Designing a minibinder against a DUF2004 domain-containing protein

The target is a DUF2004 domain-containing protein from Bacillaceae, and the sequence used here may be a single domain of it.

Target sequence: MESIQLFTKFMGLHADTAIDERKISFESTELYQDEIDEKLIPIMHLKQLPNPIQFDTLLYEDDKGNDWIAGIVVNPATNVREYIVLIHNGQPIVNEFLL

The binding site is mostly made of beta strands, with adjoining loops and a little helix, and it mixes hydrophobic side chains with acidic ones. The binder is a helical protein of 73 residues. All structures here are predicted, and every verdict on binding is computed from them rather than measured.

Starting binder: MKFFFFFKKFKLYLRFLALILQKRAEKIETEEEIEEYVKRFFERNGLVSEEYYQMLLQFFKNNIKKKKLKKIQ

Folding the sequences together gives this model.
């Protein structure tokens, strides 16, 4: 499943409004594990992820002004999406392995 | 034309970075360290926006100021 589809799936489980995929913004972000705040991704999860981590970073603002942000960990060798953190208005509401 | 959309994208991305890099921001103590870190971060991630560069610098500088205020308390 592609990162945009994962983002809309997880956002859809929590959002009350329709999602316009055309408004989703994308950035690629590479972070070393020691740069990542444990409050957003627990250390027990980080230990099971690559170092450095390649994120597909998805960004969306809904029509009520709520911010939706996902960091999706992509394995660079296989292109498999392994993990998602979903952040709603600055709060991590999803922390899940995708395998 | 696309200035409004471009500005919203950078605002959200900065929020992501501010949240996820908070631990690193707490460890950086000098403006020289900030400048070197942000420069290397931009190079690593292929980022070229001068406006975004200045906004990320300010995020780290604000954390140094917060540390100084806590020390005075």
């Amino acid at each position: 499943m592609e990162s945009i589809q994962l983002f809309t799936k997880f956002m859809g489980l929590h959002a009350d409004t329709a999602i316009d995929e055309r408004k989703i913004s994308f950035e690629s972000t590479e972070l070393y594990q020691d740069e990542i705040d444990e409050k957003l991704i627990p250390i027990m999860h980080l230990k099971q992820l690559p170092n450095p981590i390649q994120f597909d970073t998805l960004l969306y603002e809904d029509d009520k002004g709520n911010d939706w942000i996902a960091g999706i960990v992509v394995n660079p060798a296989t292109n498999v999406r392994e993990y998602i953190v979903l952040i709603h208005n600055g709060q991590p509401i999803v922390n899940e392995f995708l395998l | 034309m696309k200035f409004f959309f471009f500005f919203k994208k950078f605002k959200l991305y900065l929020r992501f970075l501010a949240l996820i890099l908070q631990k690193r921001a707490e460890k950086i103590e000098t403006e020289e360290e900030i400048e070197e870190y942000v420069k290397r971060f931009f190079e690593r991630n292929g980022l070229v926006s001068e406006e975004y560069y200045q906004m990320l610098l300010q995020f780290f500088k604000n954390n140094i100021k917060k540390k100084k205020l806590k020390k005075i308390q």

In the starting model, the binder's first helix lays L12, Y13, F16, L19 and I20 across the site. Its second helix brings Y37, F41, R44 and N45 to the target stretch from E30 to E35. Each variant makes substitutions in the template, meaning the best binder design so far.

What does F5->M + F16->L + R24->L do to the starting design? It makes a far poorer predicted binder, so the template stays. In the template, binder F16 rests on target T29, T57 and I69, binder R24 forms a salt bridge with target D34, and binder F5 has no consistent partner on the target. The variant cannot be placed reliably, so contacts do not show which substitution is responsible.

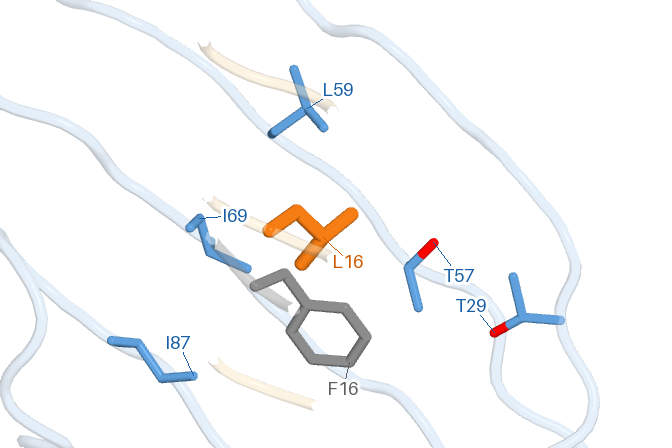
F16->L is shown with target T29, T57, L59, I69 and I87, with the old side chain gray, the new one orange and the target's residues blue. Here and below, any dashes link polar atoms that lie close in one sampled model; a bond that most other predictions lack is treated as absent in the text.

How does Q22->G + K23->G + R24->A fare? It is expected to enhance affinity, and all three substitutions enter the template. Binder position 22 only grazes the target before and after. Binder K23 had contacted target D37, and binder R24 had paired with target D34. Now G23 and A24 both form backbone hydrogen bonds with the backbone of target E35, and A24 also rests against that residue.

Binder L21 loses its packing against target E35, while binder K27 takes over the salt bridge to target D34. Small side chains may let this part of the helix approach the target's main chain more closely, though no single substitution can be credited.

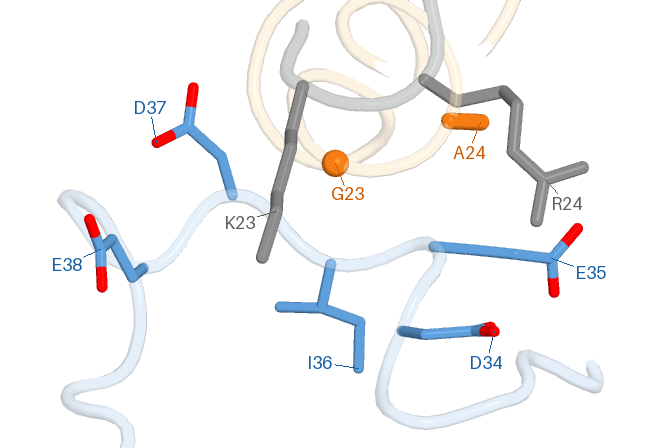
K23->G and R24->A are shown beside target D34, E35, I36, D37 and E38.

What follows from K8->V + L12->N + L21->M? Predicted binding weakens sharply, and the variant is dropped. Binder L12 had touched target L59, Y60 and D67, whereas asparagine reaches only L59. Binder position 8 gives up a faint contact with target E61, and binder Y13 loses target T57. Binder M21 does settle on target L31. A polar amide is a plausible misfit in the place of a well-packed leucine, although that change is not tested alone.

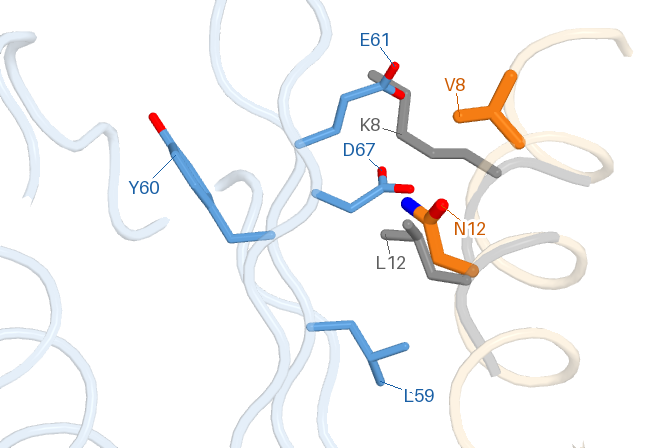
L12->N and K8->V are shown with target L59, Y60, E61 and D67.

Where does K11->M + F16->V + L19->Y lead? It gives a poorer predicted binder and is not kept. Binder position 11 has no steady contact either way. Binder Y19 adds packing on target I87 and hydrogen bonds to the backbone of target G90. However, binder V16 trades target T29 for L59, and nearby binder Y13 loses its hydrogen bond to target T29 and its contact with T57. The ring at position 16 may help seat its neighbors.

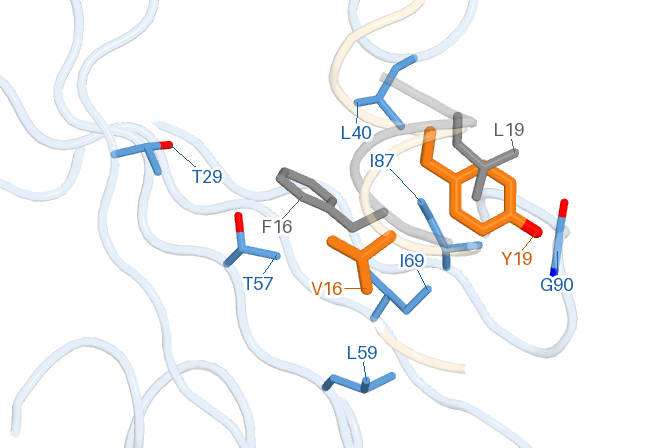
L19->Y and F16->V are shown among target T29, L40, T57, L59, I69, I87 and G90.

What happens with G22->R + G23->M? The pair is expected to reduce affinity greatly, so both glycines stay. In the template, binder G22 brushes target E35 and D37, and binder G23 bonds to the backbone of E35. The variant has no dependable bound arrangement. Long side chains might hinder the backbone approach, but size is an incomplete explanation, since the starting design docks with glutamine and lysine here.

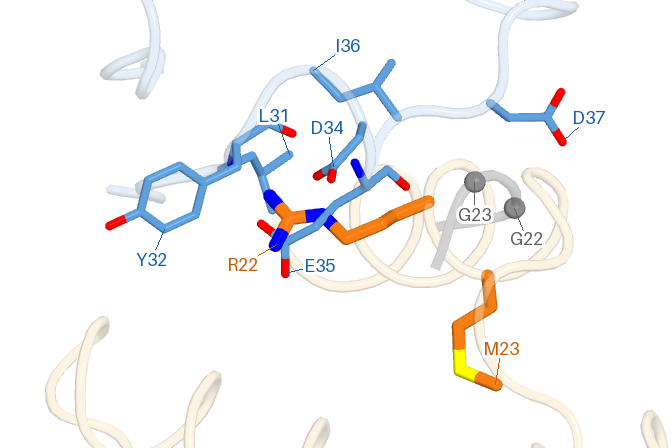
G23->M and G22->R are laid onto the earlier design's pose, near target L31, Y32 and D34 through D37.

How does K8->R + L19->F compare with the template? It is predicted to weaken binding and is set aside. Arginine at binder position 8 skims target E61 just as lysine does. Binder F19 touches target I87 as well as G90, where leucine touched G90. The contacts do not explain the decline, and they show that touching more of the target need not improve a design.

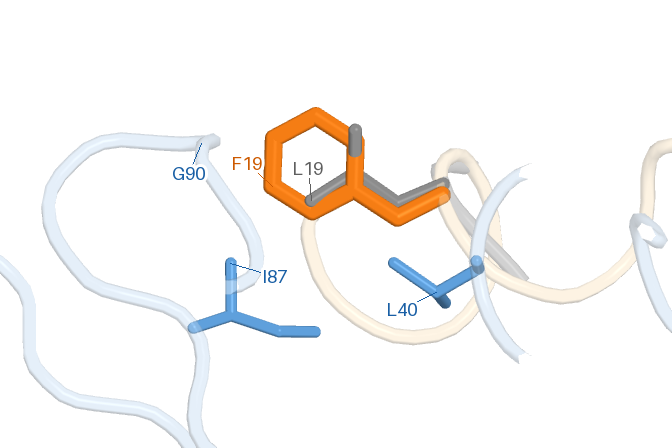
L19->F is shown with target L40, I87 and G90.

What is the effect of F16->L + L19->F + Y37->W? The result is a much poorer predicted binder, which leaves the template as it is. Binder W37 keeps the tyrosine's hydrogen bond and packing with target E35, and binder F19 spreads over target L40, I87 and G90. Binder L16, like valine earlier, exchanges target T29 for L59. Binder Y13 again loses its hydrogen bond to target T29, along with its packing on E27. The recurrence suggests that an aliphatic side chain cannot stand in for the ring at position 16.

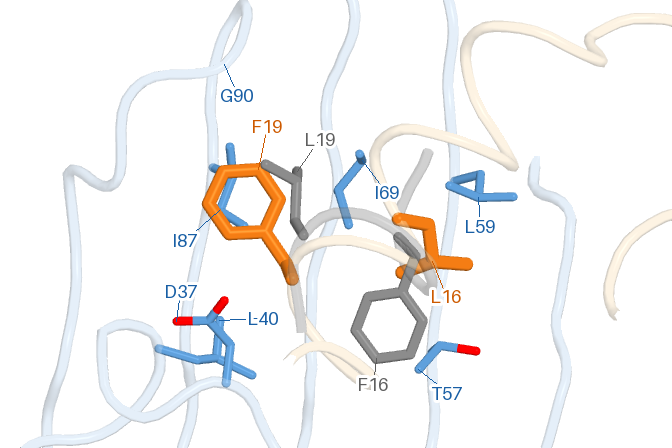
F16->L and L19->F are shown with target D37, L40, T57, L59, I69, I87 and G90.

What comes of R15->M + Y37->F? This variant is a better predicted binder and becomes the template. Binder R15 had formed a salt bridge with target D67. Methionine instead lies against target D67 and I69, while binder K11 picks up the salt bridge. Binder F37 still rests on target E35, without the tyrosine's hydrogen bond.

Binder L19 also gains contact with target I87, and binder N45 with target E30. One reading is that the design adds nonpolar packing while keeping a positive partner for target D67, though the two substitutions are not separated.

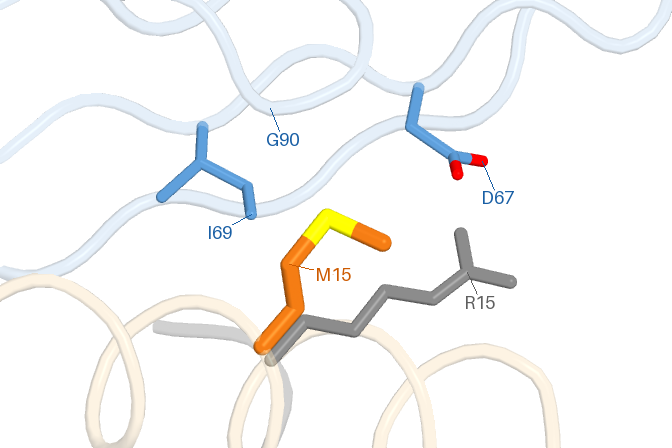
R15->M is shown beside target D67, I69 and G90.

How does the design respond to L19->A + N45->E? Expected affinity falls steeply, and neither substitution is retained. In the template, binder L19 covers target L40, I87 and G90, and binder N45 hydrogen bonds to the backbone of target E30. No trustworthy complex emerges for the variant. Alanine offers much less hydrophobic surface, and the glutamate side chain lacks asparagine's hydrogen bond donor, so either could contribute.

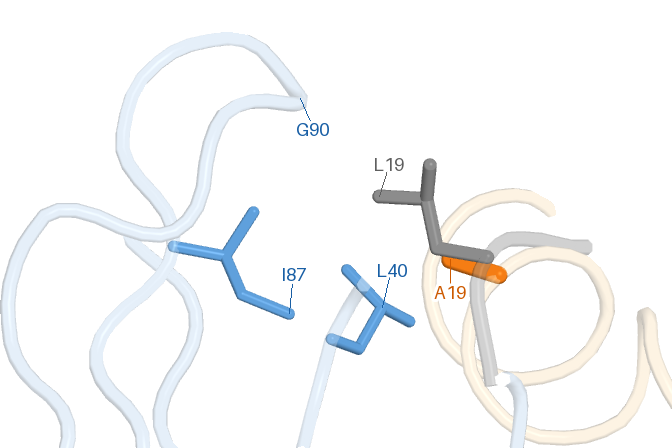
L19->A is shown with target L40, I87 and G90.

What about N45->E + V48->K? Binding is predicted to be far weaker, and the template stands. Binder V48 sits in a loop without regular target contact, whereas binder N45 lies directly against target E30. The variant's placement is uncertain, but a negative charge next to that target glutamate is a reasonable suspect.

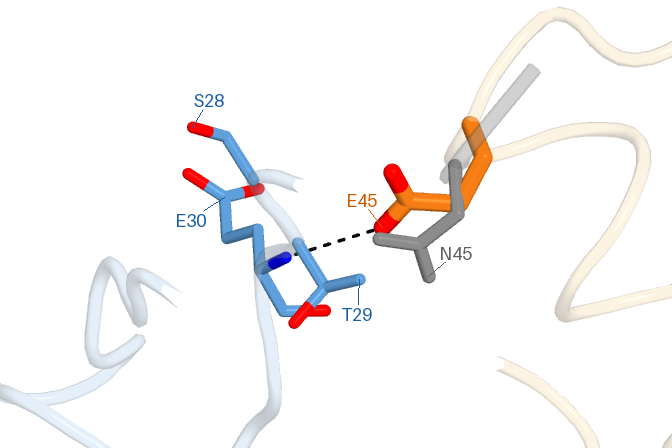
N45->E is shown beside target S28, T29 and E30.

What does F42->A + N45->E produce? It yields a far poorer predicted binder and is discarded. Binder F42, in the second helix, makes no lasting contact with the target, though removing its ring could disturb the binder's own fold. With no reliable pose to inspect, that possibility cannot be told apart from loss of the bond between binder N45 and target E30.

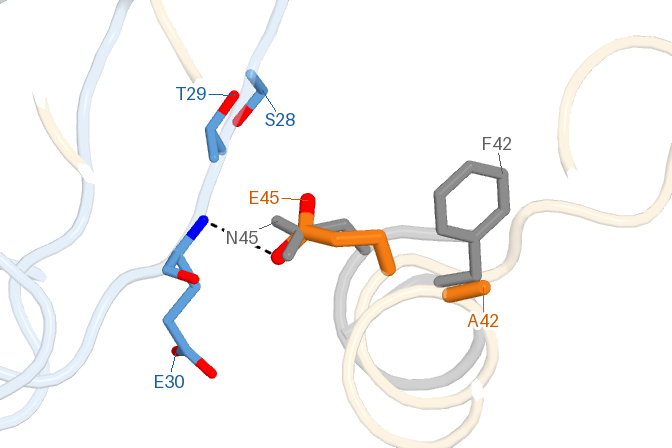
N45->E and F42->A are shown with target S28, T29 and E30.

How does N45->E + I64->L turn out? It is expected to reduce affinity substantially and is not adopted. Binder I64 lies in the third helix without a steady target partner, and leucine is a conservative replacement. The variant finds no clear position on the target. The mildness of this companion change adds to the suspicion that glutamate suits binder position 45 badly.

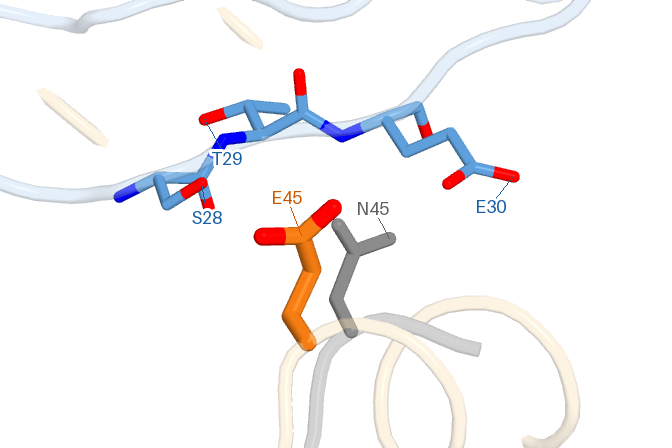
N45->E is laid onto the earlier design's pose, beside target S28, T29 and E30.

What results from F6->L + N45->E + K61->R? Modelled binding is much weaker, so the template is unchanged. Of these binder residues only N45 consistently touches the target, and the variant again lacks a convincing pose. Every variant carrying N45->E shares this fate, which points to that substitution even though it never appears alone.

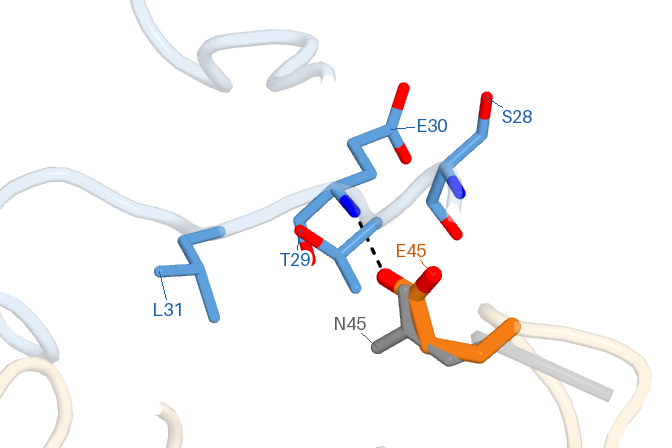
N45->E is shown with target S28, T29, E30 and L31.

How does K11->R + F16->I perform? It is a much poorer predicted binder and is left behind. In the template, binder K11 pairs with target D67, and binder F16 lies over target T29, T57 and I69. The variant's contacts cannot be read with confidence. Arginine preserves the charge, so replacing the flat ring with a branched isoleucine seems the likelier cause, in line with the other variants at position 16.

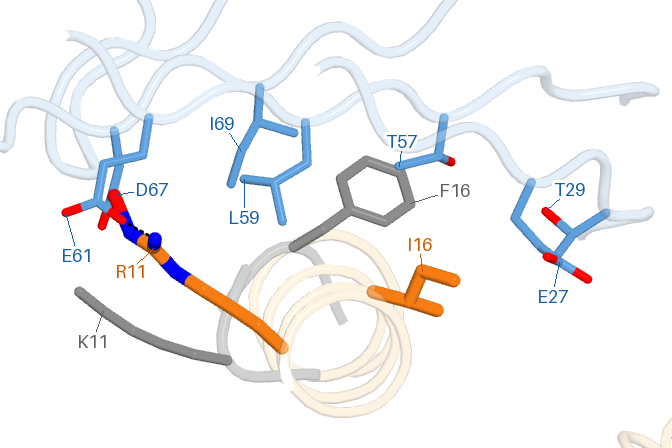
F16->I and K11->R are shown among target E27, T29, T57, L59, E61, D67 and I69.

What changes with K9->L + Y13->W + K27->A? The combination is predicted to weaken binding greatly and is not carried forward. Binder K9 and K27 had formed salt bridges with target E27 and D34 respectively, and their replacements make no stable contact. Binder W13 keeps target E27 but loses the tyrosine's packing on T57 and L59 and its hydrogen bond to T29. The losses extend further, as binder K8 gives up its salt bridge to target E61 and binder F16 leaves target T29 and I69. Both charge pairing and fit appear to suffer.

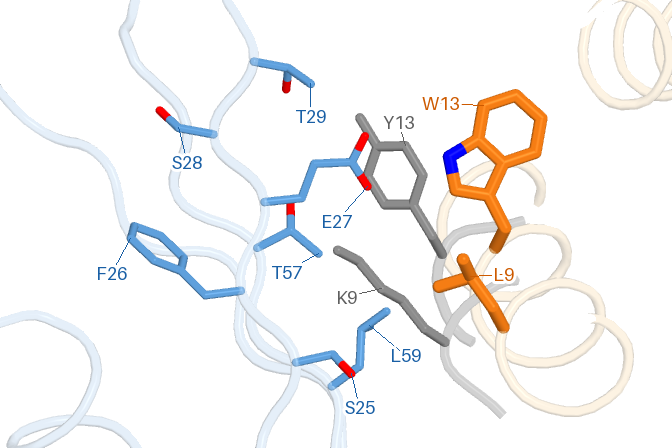
Y13->W and K9->L are shown with target S25 through T29, T57 and L59.

Where does K27->R + F41->L + R44->E leave the design? Its expected affinity is far lower, and the template is retained. There, binder K27 pairs with target D34 and binder F41 rests on target L31. Binder R44 bonds to the backbone of target E30, lies against E30 and Y32, and forms a salt bridge with E35. The variant cannot be docked with confidence. Reversing a charge amid these acidic residues is a likely cost, though the other substitutions may share in it.

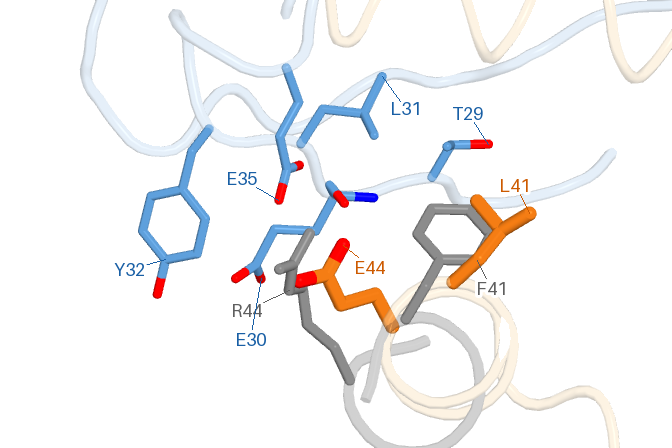
R44->E and F41->L are laid onto the earlier design's pose, near target T29, E30, L31, Y32 and E35.

The best design overall carries R15->M + Q22->G + K23->G + R24->A + Y37->F. It is a far better predicted binder than the starting design, and its interface is modelled with confidence.

Final binder: MKFFFFFKKFKLYLMFLALILGGAAEKIETEEEIEEFVKRFFERNGLVSEEYYQMLLQFFKNNIKKKKLKKIQ

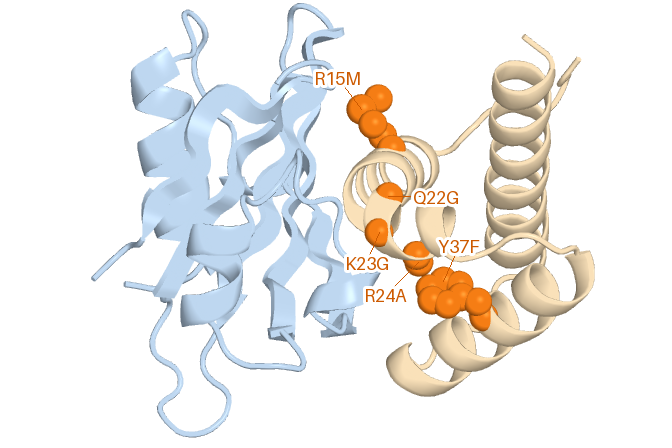
The whole final complex is shown with the target pale blue, the binder pale orange and the side chains that differ from the start as orange spheres.

Against this target, the predictions favor a first helix with a hydrophobic face made of binder L12, Y13, M15, F16, L19 and I20. They favor keeping phenylalanine at 16, leucine at 12 and 19, and a tyrosine at 13 that can hydrogen bond to target T29. Further along, small residues at binder positions 22 to 24 go with backbone bonding to target E35. On the second helix, binder F37 and F41 supply aromatic packing, and binder N45 offers a neutral amide to the backbone of target E30.

Around this core, the predictions favor positive side chains, with binder K8, K9, K11, K27 and R44 meeting target E61, E27, D67, D34 and E35 respectively. They disfavor variants with glutamate at binder position 44 or 45, an aliphatic residue at 16, asparagine at 12, an aromatic ring or alanine at 19, long side chains at 22 and 23, or tryptophan at 13 together with loss of the lysines at 9 and 27. Because every variant combines substitutions, each of these single-position preferences remains an inference.